Nanobody mutations at a helical site on a DUF732 protein

The site on the DUF732 domain-containing protein from Mycolicibacterium rhodesiae posed a mixed chemical problem: its helices and adjoining loop presented acidic, basic and nonpolar side chains to a single nanobody. All structures and binding effects here were computed and would need checking by experiment.

Target: MVALVAVTAAGTAHADVDPTSYYDDLRSWGDFQVDASNENYFLSLASIVCNMENAGISGSDIGDYIARRESLTNRQGSRIQLSASIYICTQLHPNLLAPGH

Starting nanobody: QVQLQESGGGLVQAGSSLRLACAATGSFVSIQLMGWYRQAPGKQRGMVAIIYRNGKTKYADSVKGRFTISRDNAKNTVYLQMNSLKPEDTATYYCHALIVFRSGDRDYAESYWGQGTQVTVSS

Modelled complex:
Amino acid sequence: MVALVAVTAAGTAHADVDPTSYYDDLRSWGDFQVDASNENYFLSLASIVCNMENAGISGSDIGDYIARRESLTNRQGSRIQLSASIYICTQLHPNLLAPGH
Amino acid sequence: QVQLQESGGGLVQAGSSLRLACAATGSFVSIQLMGWYRQAPGKQRGMVAIIYRNGKTKYADSVKGRFTISRDNAKNTVYLQMNSLKPEDTATYYCHALIVFRSGDRDYAESYWGQGTQVTVSS
């Protein structure tokens, strides 16, 4: 049940997160249509991004993974990674923007 | 190539105000956030204030109510208004920006840091 718990926790971990800026940022790129029917889908992608960041995977590799997994363009994958990292992952892990590198 | 130019530091007495500025210049897709960090001798660099592309802000607890971050998007410049300064605010203040570039069929982000400006608050 570790995988189920991890998926459930990732899916519900966003209860303390305000995703409004993330959805707005996705819309601002111009290659996503984000509305009430698909907000949960995009939020689940943000959860994947944040889990991969926490595991130390590079932003470029995360974007490529999202693009392949979701059959999106590489630019779309990179933009999901960027928007999620800035507007979701920083709420979950506030020090991700701090210089650790 | 992006450069961050900081200004506005100095030596002041406790209770005084200072205003820091940081301008980003160069070629890029967008600035996703800008902010200020500070480092006192013997301590690690810590977040002071961040402003995101959408205008939302975040502050360290130690500066809430005294410091205000703001931005002029036309000039790609962020400001830190520091009021009611205390000796414990003494530090080198560094501007940080997370900037997006286009590379082929992808966008990617990189962090940029200013050179640092000294703020010294004497009692």

Numbering runs sequentially along each chain. Each mutant was made from, and compared with, the best binder so far, the incumbent.

Mutant 1. Y52M and D105E changed CDR2 Tyr52, which rested on target Ile86, Tyr87 and Leu97, and CDR3 Asp105, which hydrogen-bonded to target Asn74 and Arg75. In this binder, the pair reduced predicted binding. The pose shifted, Met52 kept only Tyr87, and Glu105 lost the hydrogen bonds, perhaps because it was too long.

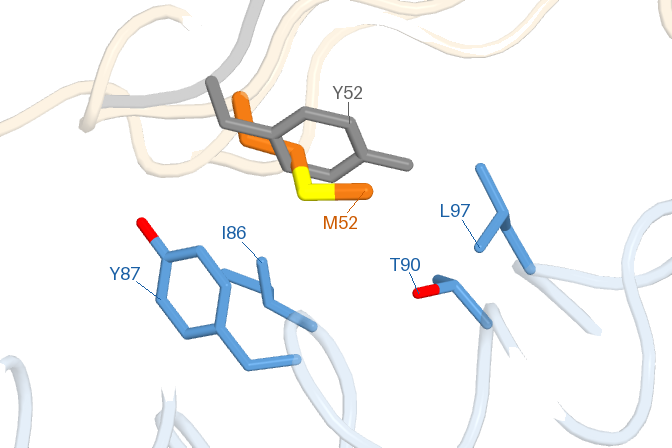
Y52M near target Ile86, Tyr87 and Leu97, with the old side chain gray, the new one orange and target residues blue. Throughout, dashed lines are the polar contacts of just the one model drawn; the text counts only contacts that most of the models share.

Mutant 2. S111D replaced a CDR3 serine with no steady target contact. With it included, the binder was predicted to outbind the incumbent, and took its place. Asp111 made no steady contact either, and some packing on target Leu97 and Ala98 disappeared, so the contacts left the gain unexplained.

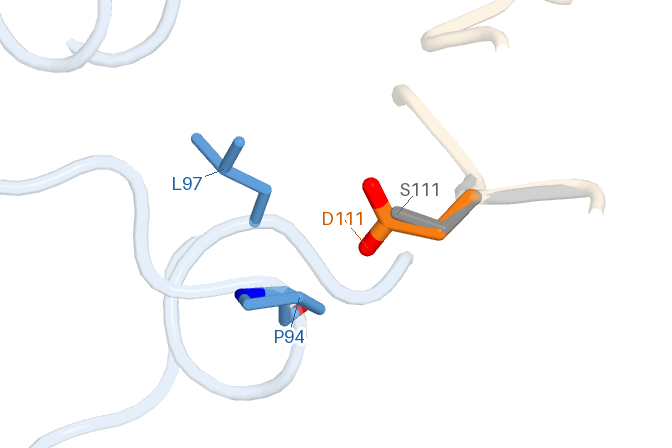
S111D near target Pro94 and Leu97, with the old binder laid onto the new pose.

Mutant 3. N54E in CDR2 accompanied H96F, R106Q and A109L in CDR3. Asn54 had hydrogen-bonded to target Ser21, and Arg106 had paired with target Asp64; His96 and Ala109 touched little or nothing. The variant showed far poorer predicted binding. No reliable pose emerged, and losing the salt bridge was only one possible cause.

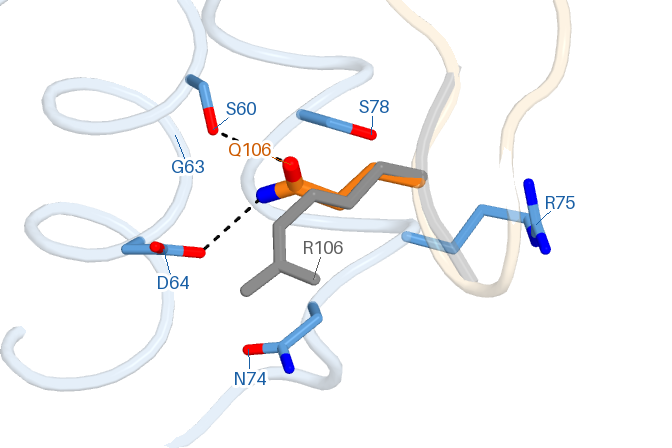
R106Q near target Asp64, Asn74 and Arg75.

Mutant 4. L98I, S103R, G104Q and R106P all lay in CDR3. Leu98 had packed on target Ile86, Ser103 was free, the Gly104 backbone bonded to target Arg75, and Arg106 bridged to target Asp64. The modelled interface was plausibly less stable. In a shifted pose, Ile98 retained Ile86 and Pro106 leaned on Arg75, but the backbone bond and salt bridge were gone, which may have loosened the loop.

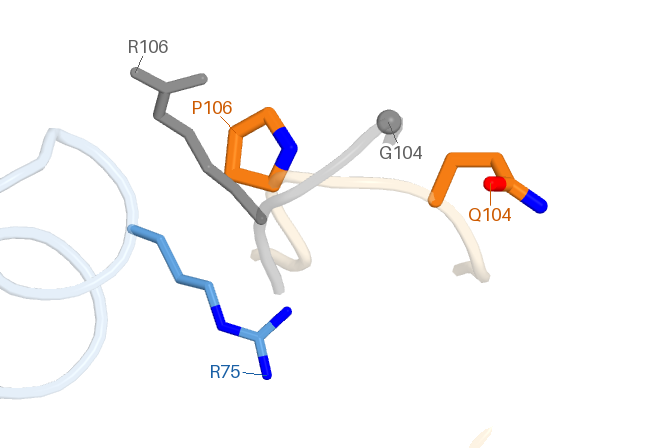
R106P and G104Q near target Arg75, with the old binder laid onto the new pose.

Mutant 5. S30R and Q32F altered CDR1, where Ser30 grazed target Trp29 and Gln32 lay against target Trp29 and Ile86. Together they boosted predicted binding and became part of the incumbent. Arg30 bridged to target Asp25 and bonded to Ser28, taking over from binder Arg53, while packing on Trp29. Phe32 added target Leu82. Both charge pairing and nonpolar burial probably helped.

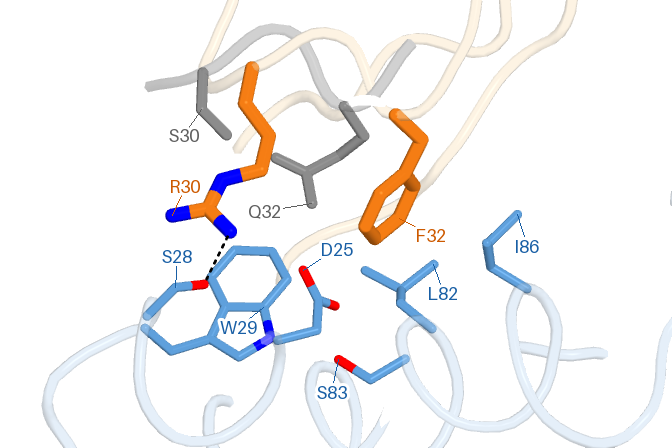
Q32F and S30R near target Asp25, Ser28, Trp29, Leu82 and Ile86.

Mutant 6. I31P and F32E replaced the noncontacting Ile31 and the ring lying on target Trp29, Leu82 and Ile86. This binder was expected to underperform the incumbent. The pose moved, Glu32 kept only Ile86, and binder Arg30 lost target Ser28 and Trp29. A carboxylate probably suited this greasy patch poorly, although proline may also have distorted CDR1.

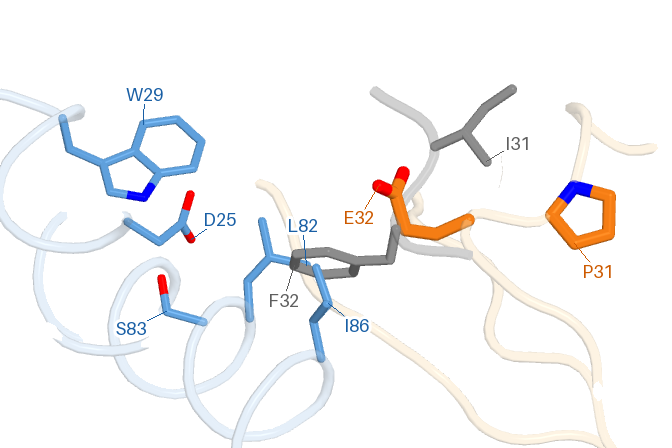
F32E and I31P near target Trp29, Leu82 and Ile86.

Mutant 7. Y52V and K56R in CDR2 came with R102E and Y108D in CDR3. Tyr52 had packed on target Ile86 and Tyr87, Lys56 had paired with target Asp18, Arg102 had sat close to target Arg75 and Arg79, and Tyr108 had touched target Ser60. The variant showed better predicted binding and became the incumbent. In a shifted pose, Arg56 hydrogen-bonded to target Thr90 and binder Leu33 settled on Ile86, while the other new residues made only glancing contact. Relief of repulsion at position 102 may have helped, but no mutation was isolated.

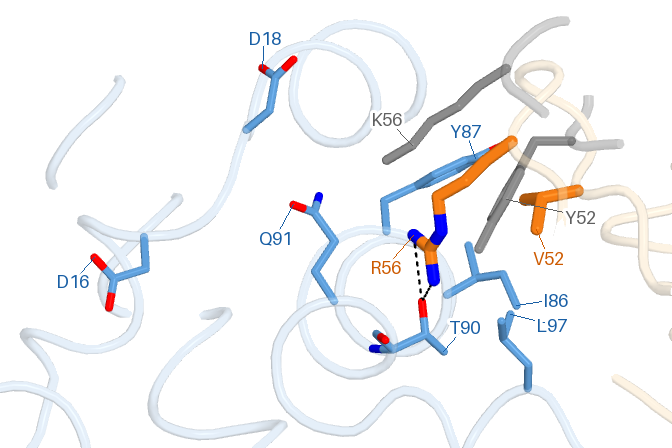
K56R and Y52V near target Asp18, Ile86, Tyr87 and Thr90.

Mutant 8. R30S and R53H removed the arginine engaging target Asp25, Ser28 and Trp29, and another that merely brushed target Tyr87. The computed interface was plausibly much less stable. The pose shifted and Ser30 made no steady contact. His53 hydrogen-bonded to Asp25, apparently a poor substitute for the salt bridge.

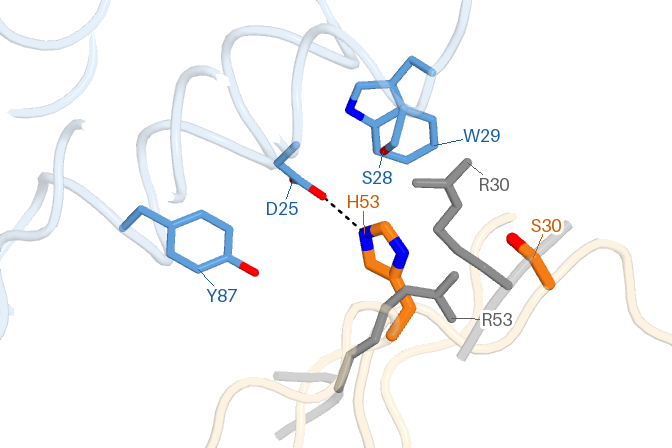
R30S and R53H near target Asp25, Ser28, Trp29 and Tyr87.

Mutant 9. L33V, V52T, L98H and D105G spanned the CDRs. Leu33 had packed on target Ile86, which Val52 and Leu98 grazed, and Asp105 had bonded to target Asn74 and Arg75. In this binder, the set sharply reduced predicted binding. Val33 reached Ile86 and target Leu97, while Thr52 and His98 stayed marginal. Gly105 kept the backbone bond to Arg75 but lost Asn74, one plausible contributor.

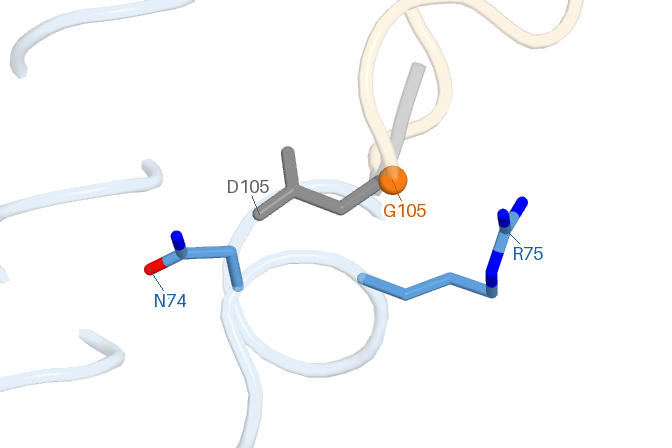
D105G near target Asn74 and Arg75.

Mutant 10. L33F alone enlarged the CDR1 leucine resting on target Ile86. With it, the binder was predicted to fall far behind the incumbent. Phe33 packed on target Leu97 instead, and binder His96 and Asp111 lost their packing on target Pro99. The ring probably fitted this space less well than leucine.

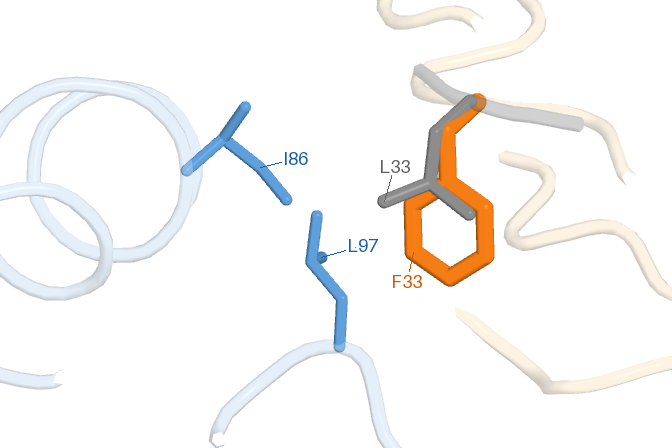
L33F near target Ile86 and Leu97.

Mutant 11. L98I and D111Y changed Leu98, which grazed target Ile86, and Asp111, which by now packed on target Pro99 and bonded to the backbone of target Gly100. The variant showed poorer predicted binding. Both new residues gained packing, including on target Leu97, but the Gly100 bond vanished, as did binder Arg56's bond to target Thr90. Extra nonpolar contact apparently did not compensate.

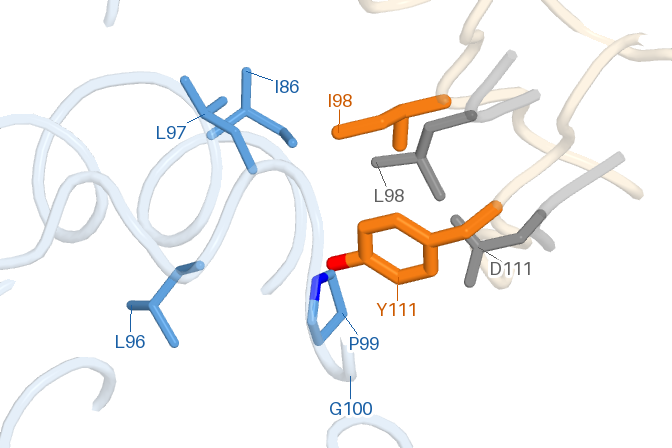
D111Y and L98I near target Ile86, Leu97, Pro99 and Gly100.

Mutant 12. D105T and D107K replaced the aspartate bonded to target Asn74 and the one bridging target Arg75 and Arg79. The interface was predicted to be far less stable. No dependable pose was found; a lysine facing those arginines would likely have turned attraction into repulsion.

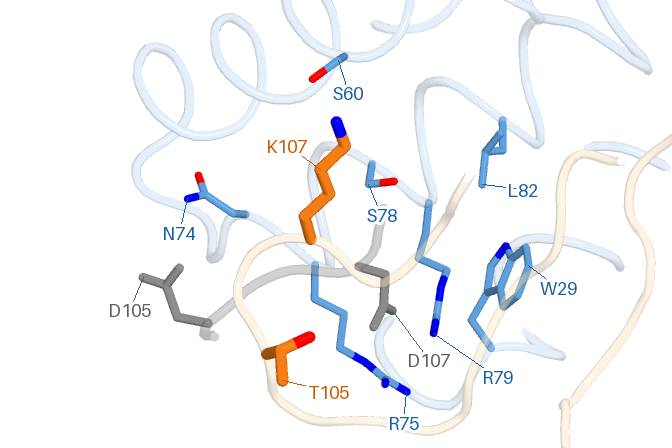
D107K and D105T near target Asn74, Arg75 and Arg79.

Mutant 13. R30Y and D111Y exchanged the residues holding target Asp25, Ser28 and Trp29, and target Pro99 and Gly100, respectively. Together they greatly reduced predicted binding. Tyr30 kept only Trp29, and Tyr111 had no steady contact. The drop exceeded that in mutant 11, which shared D111Y, hinting that Arg30's polar contacts mattered.

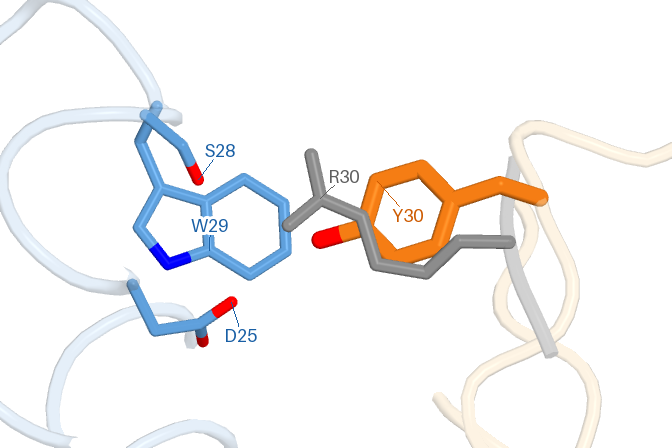
R30Y near target Asp25, Ser28 and Trp29.

Mutant 14. D105I alone replaced the aspartate bonded to target Asn74 and Arg75. Carrying it, the binder was expected to trail the incumbent badly. Ile105 preserved the packing on Asn74 and the backbone bond to Arg75, but not the hydrogen bond to Asn74. Since glutamate, glycine and threonine had also appeared in losing mutants, the position seemed to need a short carboxylate.

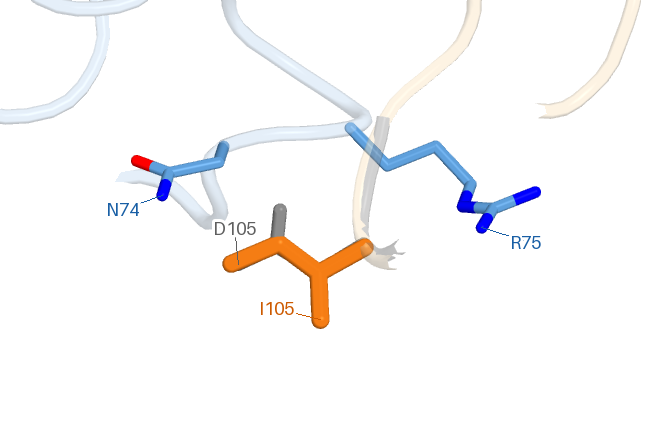
D105I near target Asn74 and Arg75.

Mutant 15. R30T alone shortened the side chain spanning target Asp25, Ser28 and Trp29. The variant showed much poorer predicted binding. The pose shifted and Thr30 only skimmed Trp29. Binder Arg53 reclaimed Asp25 without rescuing the design, suggesting that Arg30 supplied a combination of reach, charge and packing that serine, tyrosine and threonine could not.

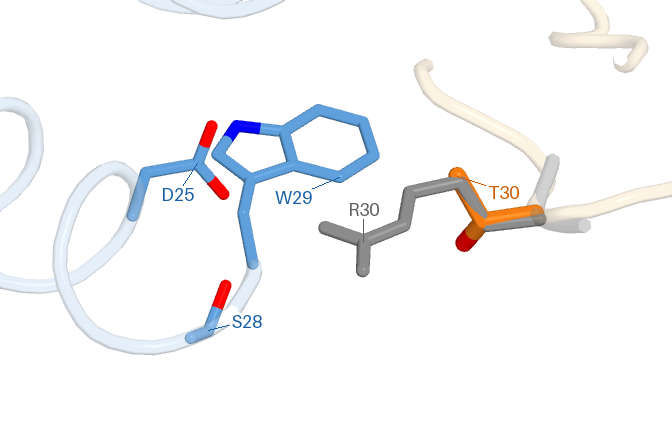
R30T near target Asp25, Ser28 and Trp29.

Mutant 16. The mutations were N54L, D107W, A109V and D111L. On the target, Asn54 had bonded to Ser21, Asp107 had paired with Arg75 and Arg79, Ala109 had grazed Leu82, and Asp111 had bonded to Gly100. The modelled interface was plausibly far less stable. No credible pose remained, perhaps because so many polar contacts were removed at once.

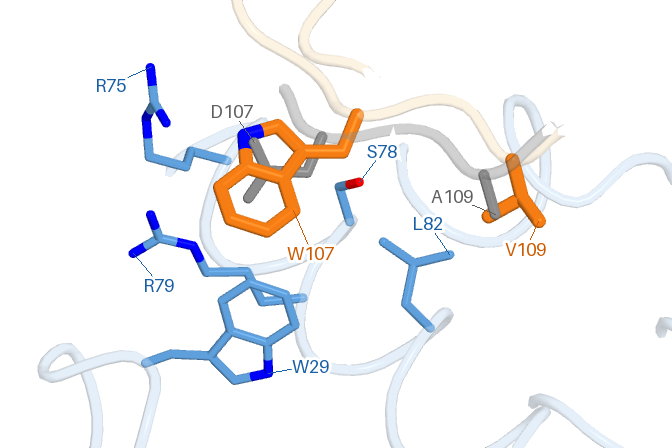
D107W and A109V near target Arg75, Arg79 and Leu82.

Mutant 7 was the best overall, with a confidently modelled interface and far better predicted binding than the start. It carried S30R, Q32F, Y52V, K56R, R102E, Y108D and S111D.

Final nanobody: QVQLQESGGGLVQAGSSLRLACAATGSFVRIFLMGWYRQAPGKQRGMVAIIVRNGRTKYADSVKGRFTISRDNAKNTVYLQMNSLKPEDTATYYCHALIVFESGDRDDAEDYWGQGTQVTVSS

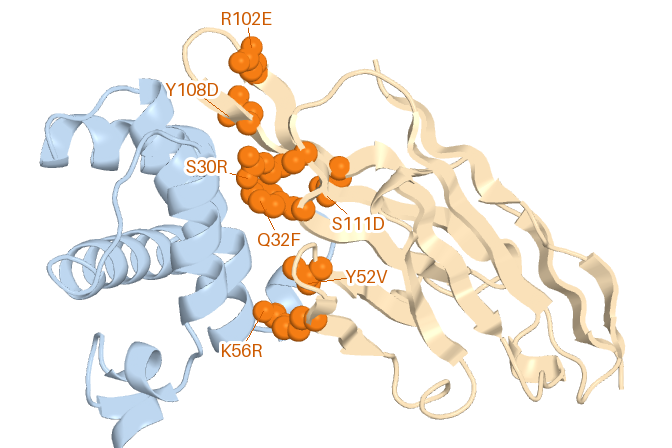
The final complex, with the target pale blue, the binder pale orange and side chains that differ from the start as orange spheres.

The predictions favored a binder that matched each patch's chemistry. The clearest preferences, from single mutations, were for Arg30 against target Asp25, Ser28 and Trp29, Leu33 on target Ile86, Asp105 beside target Asn74, and Asp111, which ended up by target Pro99 and Gly100. Combined mutations also supported an aromatic residue at binder position 32 over target Leu82 and Ile86, Asn54 at target Ser21, Arg56 at target Thr90, Arg106 opposite target Asp64, and Asp107 between target Arg75 and Arg79. The predictions disfavored positive charge facing those arginines, a carboxylate on the nonpolar patch, a ring at position 33, and trading polar anchors for hydrophobic bulk.